Fitting a minibinder to a GCN5-related N-acetyltransferase

How does a protein grip a surface that offers mostly small side chains? The site on this GCN5-related N-acetyltransferase from Pseudomonadota centres on an alanine-rich helix, with bulkier hydrophobic groups, glutamates and stretches of loop in and around it. A binder must cover the nonpolar surface without leaving polar groups buried and unpaired.

The target sequence is: MLGALLEPLKGEGVCLRPFVSADAEAFVGAARESARSVGRWMSWCHEDFSVDEARAWFAICAAELAAGSAVELGIFAADGDEVLGGIGLNHLIVEHKLCNLGYWVRASRQREGVATRAVRTLARFGFAELGLMRIEIVVAEGNLSSAGVARKAGALCEGLIRNRLVVGGVSVPAWMFSMVPEAFGPPQ

The starting binder, with 68 residues, is: MDDGRDFSLEDIVEIVDEFQEARRRFRRSKDSDASREAQKLAKRFARLLRNSPEARKFRSRMSGSSIN

Modelled complex:
């Protein structure tokens, strides 16, 4: 898995890179404006999300990237300055060469294909550089926007998994989508 | 200091700028000293996460429901 430092991943008009301290205020702005969209599905994303919470998240992302246990990145505009959202590979099972992929896009930049392009970019990295053989995208039933992103990124819907996620304190079913290297090019 | 003690989420936040600066130096110059410093800070962060129930809980909130 990756060590301490990573070059930005660029592709399809987005830039994926680790968050740094200077991004904290922009991250907070993105999170707070997204409380009614992203926040429906992700409890951390609320109107009172703070700079201290952003800095804490950035520190955790940095530590996990350095340890090789997760790749949690910011989605930035092509010039690298505007925070568009977040995306990451996490819950790695090394023995089985698989992990989870999660994403969110700030409310003001949704429906522009940002998430789809970010998913393709990070999945390609996961297969080519990390040697992954499977990437999972788990979408709460009813989250049609996220399911649309998974399908447009080329993920295969494998079925509905009972009580797979907790949303708003309630266990809900979720769609299991998957991506494998052959969908994105040569195998490892 | 024993690396086995519990650390708060605030402890992790307090050293984040140090780690980020080391990473910026490495990215800008490929300086081998900056790389070694970043690796040392990475080991420190890994220990803090392992020994901080608050950090693990916060992490779960940020990623366990990060599927959009």
């Amino acid at each position: 898995m990756l060590g301490a430092l990573l070059e930005p991943l660029k592709g399809e008009g987005v830039c994926l890179r680790p968050f740094v301290s200077a991004d904290a205020e922009a991250f907070v702005g993105a999170a707070r404006e997204s409380a009614r969209s992203v926040g429906r599905w992700m409890s951390w994303c609320h109107e009172d999300f703070s700079v201290d919470e952003a800095r804490a998240w950035f520190a955790i992302c940095a530590a996990e990237l350095a340890a090789g246990s997760a790749v949690e990145l910011g989605i930035f505009a092509a010039d690298g300055d505007e925070v568009l959202g977040g995306i990451g590979l996490n819950h790695l099972i090394v023995e089985h060469k698989l992990c989870n992929l999660g994403y969110w896009v700030r409310a003001s930049r949704q429906r522009e294909g940002v998430a789809t392009r970010a998913v393709r970019t990070l999945a390609r990295f996961g297969f080519a550089e990390l040697g992954l053989m499977r990437i999972e995208i788990v979408v709460a039933e009813g989250n049609l926007s996220s399911a649309g992103v998974a399908r447009k990124a080329g993920a295969l819907c494998e079925g509905l998994i009972r009580n797979r996620l907790v949303v708003g304190g309630v266990s809900v079913p979720a769609w299991m989508f998957s991506m494998v290297p052959e969908a994105f090019g040569p195998p490892q | 200091m024993d690396d086995g003690r519990d650390f708060s989420l605030e402890d992790i936040v307090e050293i984040v700028d140090e780690f980020q600066e080391a990473r910026r130096r490495f990215r800008r110059s490929k300086d081998s000293d900056a790389s070694r410093e970043a690796q040392k800070l990475a080991k420190r962060f890994a220990r803090l996460l392992r020994n901080s129930p608050e950090a693990r809980k916060f992490r779960s909130r940020m990623s366990g429901s990060s599927i959009n």

All structures here are computed, and each change in binding is a model's estimate for the interface, with nothing measured. Each round mutates the incumbent, the best binder so far.

Round 1. What happens with L49G+F58Y, in the binder's second and third helices?

Prediction: Binding is weaker, and the incumbent stays. Binder Leu49 originally rests on target Ile60, and binder Phe58 on target Glu53, Ala56, Trp57 and Ile60. The variant cannot be placed reliably. Glycine removes a hydrophobic side chain and tyrosine adds a hydroxyl, so either could be responsible.

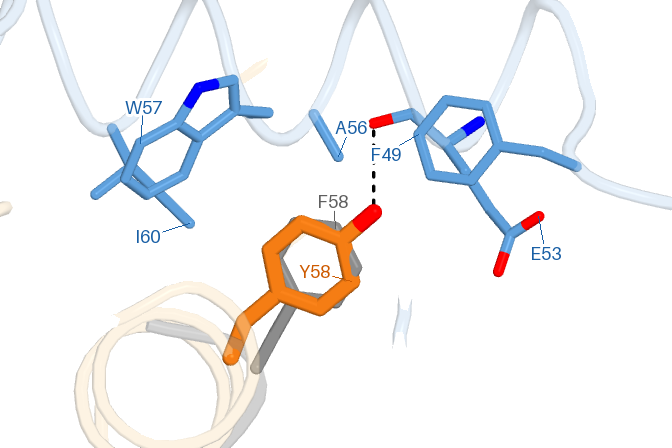
F58Y, with the old side chain gray, the new one orange, and target residues including Ala56, Trp57 and Ile60 blue. Dashes in these pictures mark polar contacts in a single prediction; the discussion ignores those that don't recur across predictions.

Round 2. What does R23K+N68D do, in the first helix and at the tip of the tail?

Prediction: Binding is about the same, so the pair is dropped. Binder Arg23 hydrogen-bonds to the target's Ala4 backbone, while binder Asn68 meets target Tyr103 and Asn143. Neither replacement holds a steady contact, suggesting that these interactions contribute little.

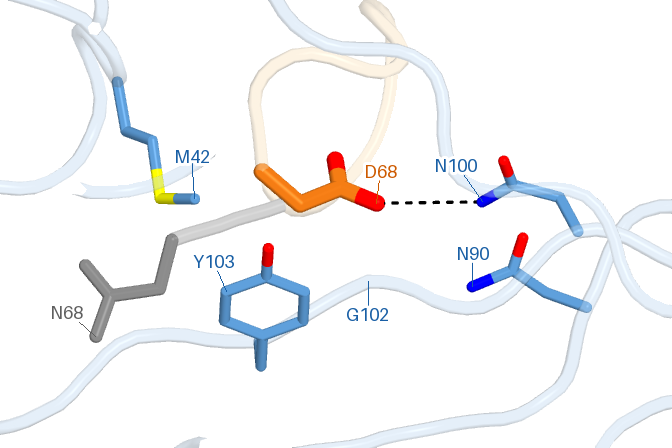
N68D near target Asn100 and Tyr103, with the old binder laid onto the new pose.

Round 3. How does R23P+R59F fare, in the first and third helices?

Prediction: The pair weakens binding and is discarded. Binder Arg59 lies along target Trp57 and Ile60 and forms salt bridges with Glu64 and Glu72, which phenylalanine cannot do. Proline may also distort the first helix. The variant has no dependable pose, and the two effects cannot be separated.

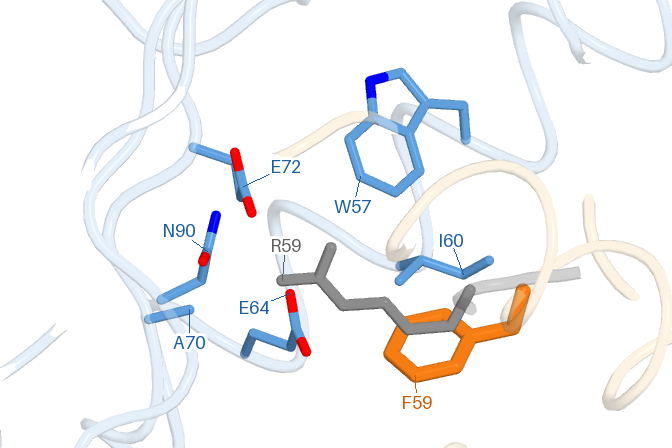
R59F beside target Trp57, Ile60, Glu64 and Glu72.

Round 4. What about F58N alone, in the third helix?

Prediction: Binding weakens, so the binder keeps Phe58. The new arrangement is uncertain, but a small polar amide probably cannot replace a ring covering the hydrophobic patch at target Ala56, Trp57 and Ile60.

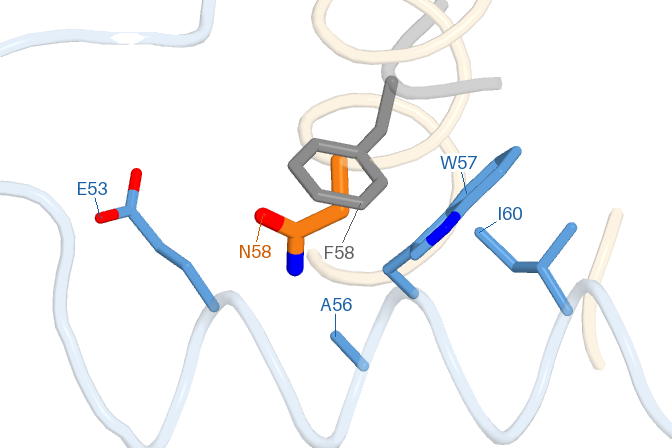
F58N with target Glu53, Ala56, Trp57 and Ile60.

Round 5. What follows from Q39L+F45L, both in the second helix?

Prediction: Binding is stronger, and this becomes the incumbent. Binder Leu39 grazes target Ala4, where glutamine had no steady partner, and binder Leu45 preserves the contact with target Ala63. Elsewhere, binder Leu9, Val13 and Ala46 gain contacts with target Ile60, Ala59 and Ala67, respectively. The helices may settle more snugly, though neither mutation can take sole credit.

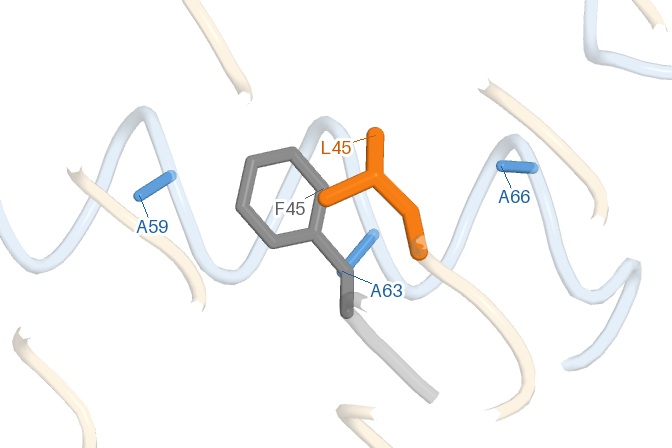
F45L beside target Ala59, Ala63 and Ala66.

Round 6. How does the design respond to V16F, in the first helix?

Prediction: Binding is much stronger, and the mutation is carried forward. Valine reaches target Ala59 and Ala62; phenylalanine keeps both and extends to the target's Phe58. The ring plausibly fills space left open by the alanines. Binder Gln20 also gains hydrogen bonds to target Ser21, although binder Arg23 loses its bond to target Ala4.

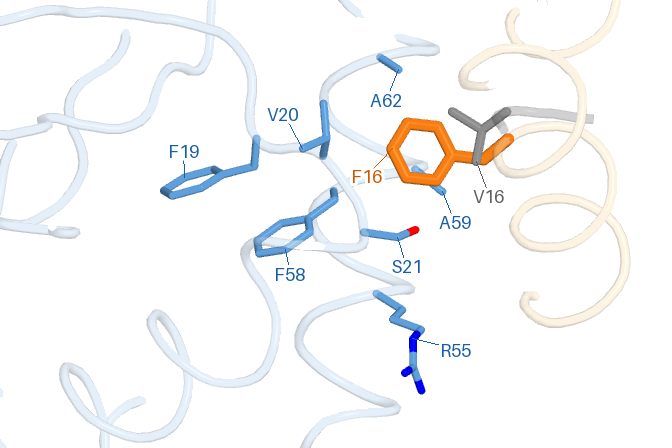
V16F among target Val20, Phe58, Ala59 and Ala62.

Round 7. What comes of F19L+A42S, in the first and second helices?

Prediction: Binding is essentially unchanged, and the incumbent stands. Binder Phe19 touches target Ala4, a contact leucine gives up, while binder residue 42 only skims target Ala4 and Ala66 in either form. Both positions appear peripheral.

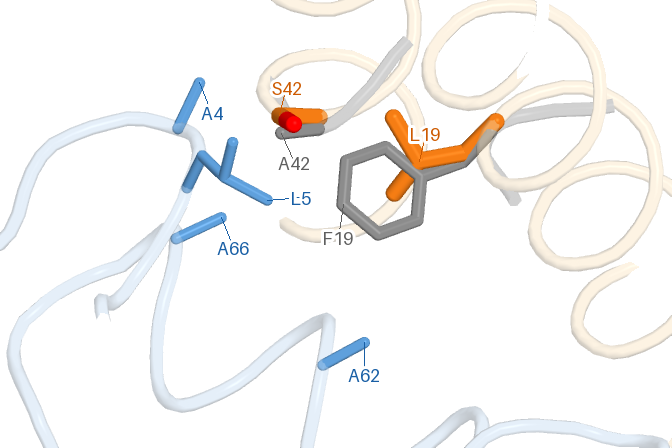
F19L+A42S near target Ala4, Leu5, Ala62 and Ala66.

Round 8. What does S65R do in the tail?

Prediction: Binding holds level, so serine stays. Binder Ser65 contacts target Met42 and Trp44. Arginine lies against target Trp44 and Trp57, and its backbone hydrogen-bonds to that of Tyr103. A presumably flexible tail seems to trade partners without net gain.

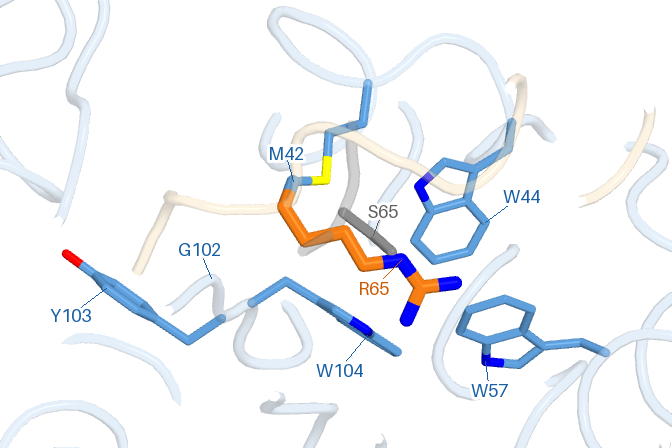
S65R with target Met42, Trp44, Trp57 and Tyr103.

Round 9. Where does Q20T+R61A lead, in the first and third helices?

Prediction: Weaker binding results, and neither mutation is kept. Binder Gln20 hydrogen-bonds to the side chain and backbone of target Ser21, whereas the shorter threonine retains only the contact with target Val20. Binder residue 61 merely brushes target Trp44 before and after. The lost hydrogen bonds are the likelier cause, though Q20T is not tested alone.

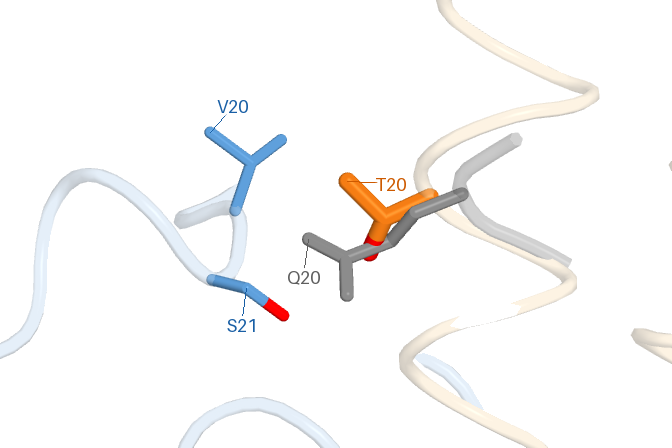
Q20T beside target Val20 and Ser21.

Round 10. What is the effect of A46M, in the second helix?

Prediction: Binding is much weaker, so alanine remains. Binder Ala46 sits against target Ala66 and Ala67. Methionine reaches target Ala63, Glu64 and Ala67, but binder Leu9, Ile12 and Leu39 lose their contacts with target Ile60, Ala59 and Leu5, respectively. The longer side chain probably acts as a wedge where the helices approach closely.

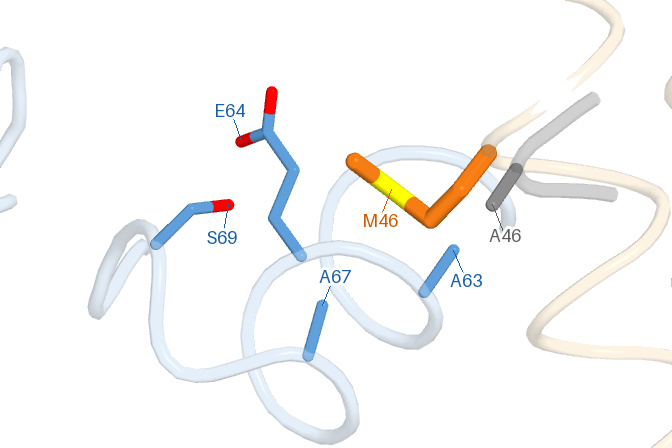
A46M near target Ala63, Glu64 and Ala67, with the old binder laid onto the new pose.

Round 11. How does S66T fare in the tail?

Prediction: There is no clear change in binding, and the mutation is dropped. Binder Ser66 hydrogen-bonds with target Glu72, Asn90, Asn100 and Gly102, while threonine only grazes Asn90 and Gly102. New hydrogen bonds from binder Asn68 to the target backbone may compensate.

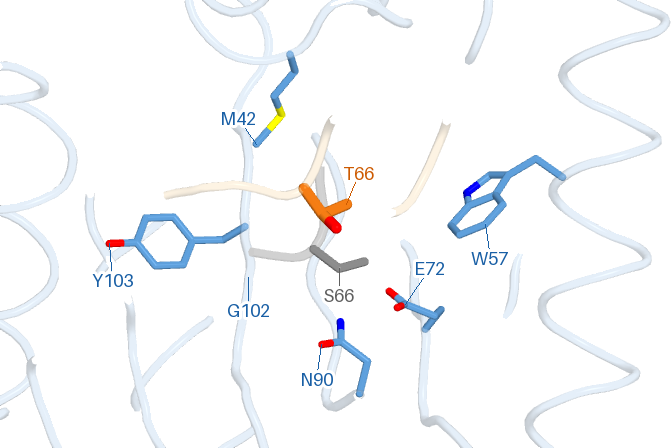
S66T with target Glu72, Asn90 and Gly102.

Round 12. What happens with I12M+S35R, in the first and second helices?

Prediction: The pair strengthens binding and joins the incumbent. Binder Ile12 touches target Ala59, and the longer, flexible methionine covers Ile60 as well. Binder residue 35 hardly reaches target Leu5 in either form, while binder Arg27 gains hydrogen bonds to the backbone of target Leu5 and Leu6. Wider hydrophobic coverage is a plausible reason, but neither mutation is isolated.

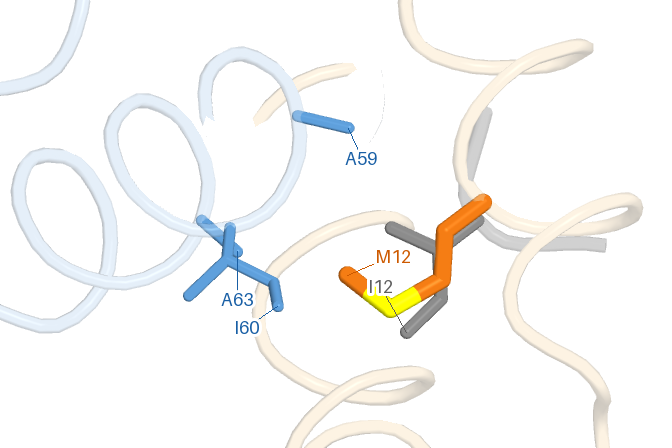
I12M beside target Ala59, Ile60 and Ala63.

Round 13. What about F16I, in the first helix?

Prediction: Binding becomes far weaker, and phenylalanine stays. Binder Phe16 spans target Val20, Phe58, Ala59 and Ala62, of which isoleucine keeps only Ala59. Contacts with the target's N-terminal loop also shift. Since valine and isoleucine both do much worse than the ring, this position seems to need reach and breadth as well as hydrophobicity.

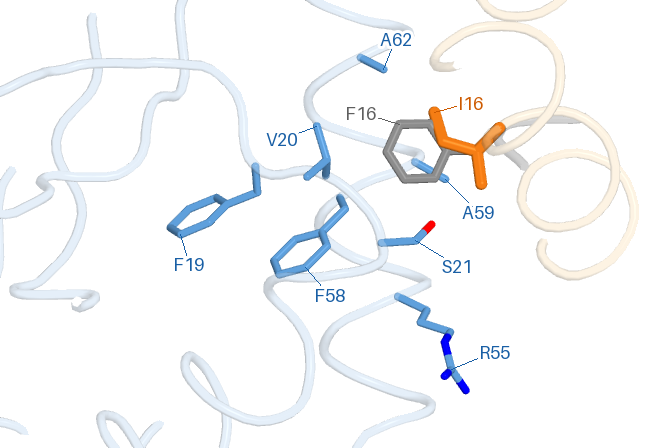
F16I among target Val20, Phe58, Ala59 and Ala62.

Round 14. What does R27E, a charge reversal in the first helix, bring?

Prediction: Binding is much as before, and arginine is retained. Glutamate gives up binder Arg27's salt bridge to target Glu7 and its hydrogen bonds to the Leu5 and Leu6 backbone. These may be worth little in competition with water, or new contacts from binder Asn68 may offset them.

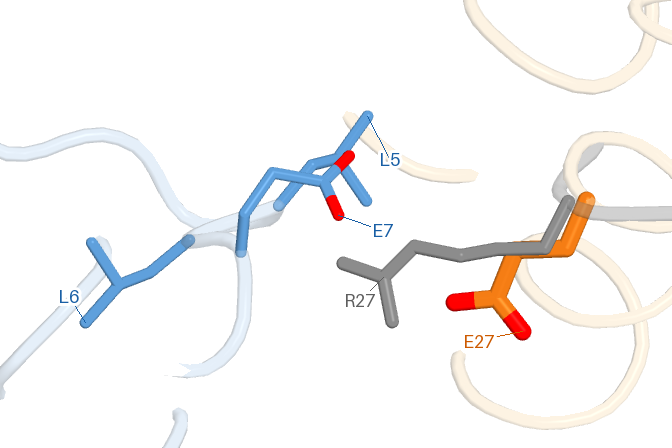
R27E near target Leu5, Leu6 and Glu7.

Round 15. How does the design respond to E14A, also in the first helix?

Prediction: Binding stays about level, leaving the incumbent in place. Neither glutamate nor alanine makes lasting contact with the target, which probably explains the indifference.

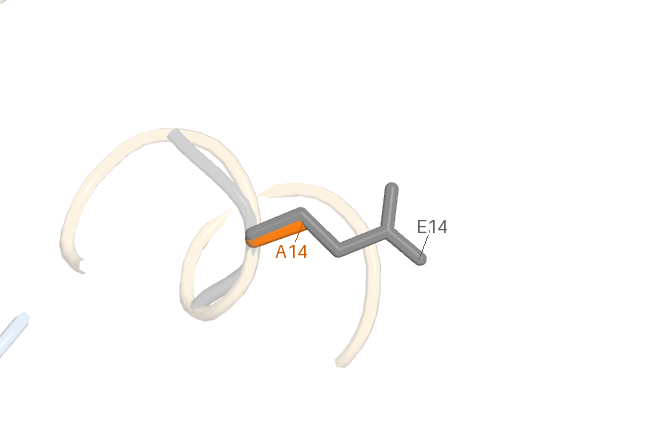
E14A, with no target residue close enough to be drawn.

Round 16. What follows from I67R, in the tail?

Prediction: Binding scarcely differs, and the mutation is not adopted. Isoleucine brushes target Met42 and Tyr103, and arginine brushes Met42 and Val138. Such glancing contact seems to leave little preference between a hydrophobic and a charged side chain.

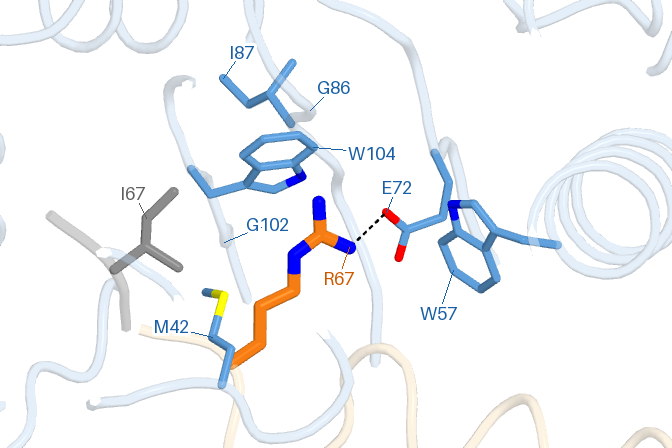
I67R near target Met42, Trp57 and Gly102, with the old binder laid onto the new pose.

The best design is the incumbent from round 12, carrying I12M+V16F+S35R+Q39L+F45L. Its predicted binding is much stronger than that of the start, and its interface is modelled with confidence.

Its sequence is: MDDGRDFSLEDMVEIFDEFQEARRRFRRSKDSDARREALKLAKRLARLLRNSPEARKFRSRMSGSSIN

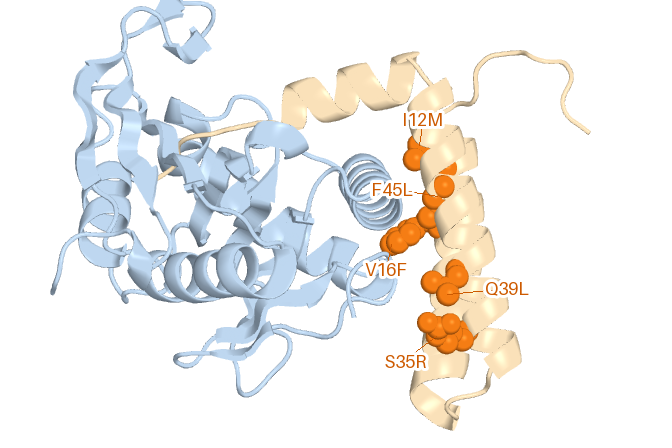
The final complex, with the target pale blue, the binder pale orange and side chains that differ from the start as orange spheres.

What, then, does this target want? The predictions favor close hydrophobic coverage of its alanine-rich helix. The clearest preferences are a broad aromatic ring at binder position 16, a small side chain at binder position 46 against target Ala67, and phenylalanine at binder position 58 over target Trp57 and Ile60.

On the less certain evidence of paired mutations, they also favor binder Met12, Leu39, Leu45 and Leu49 for nonpolar contact, binder Gln20 for hydrogen bonds to target Ser21, and binder Arg59 to pair with target Glu64 and Glu72. The changes to avoid in the binder are valine or isoleucine at 16, bulk at 46, a small polar group at 58, and probably glycine or proline within the helices. The mutations tried in the tail and at binder positions 14, 19, 27 and 42 leave predicted binding about the same.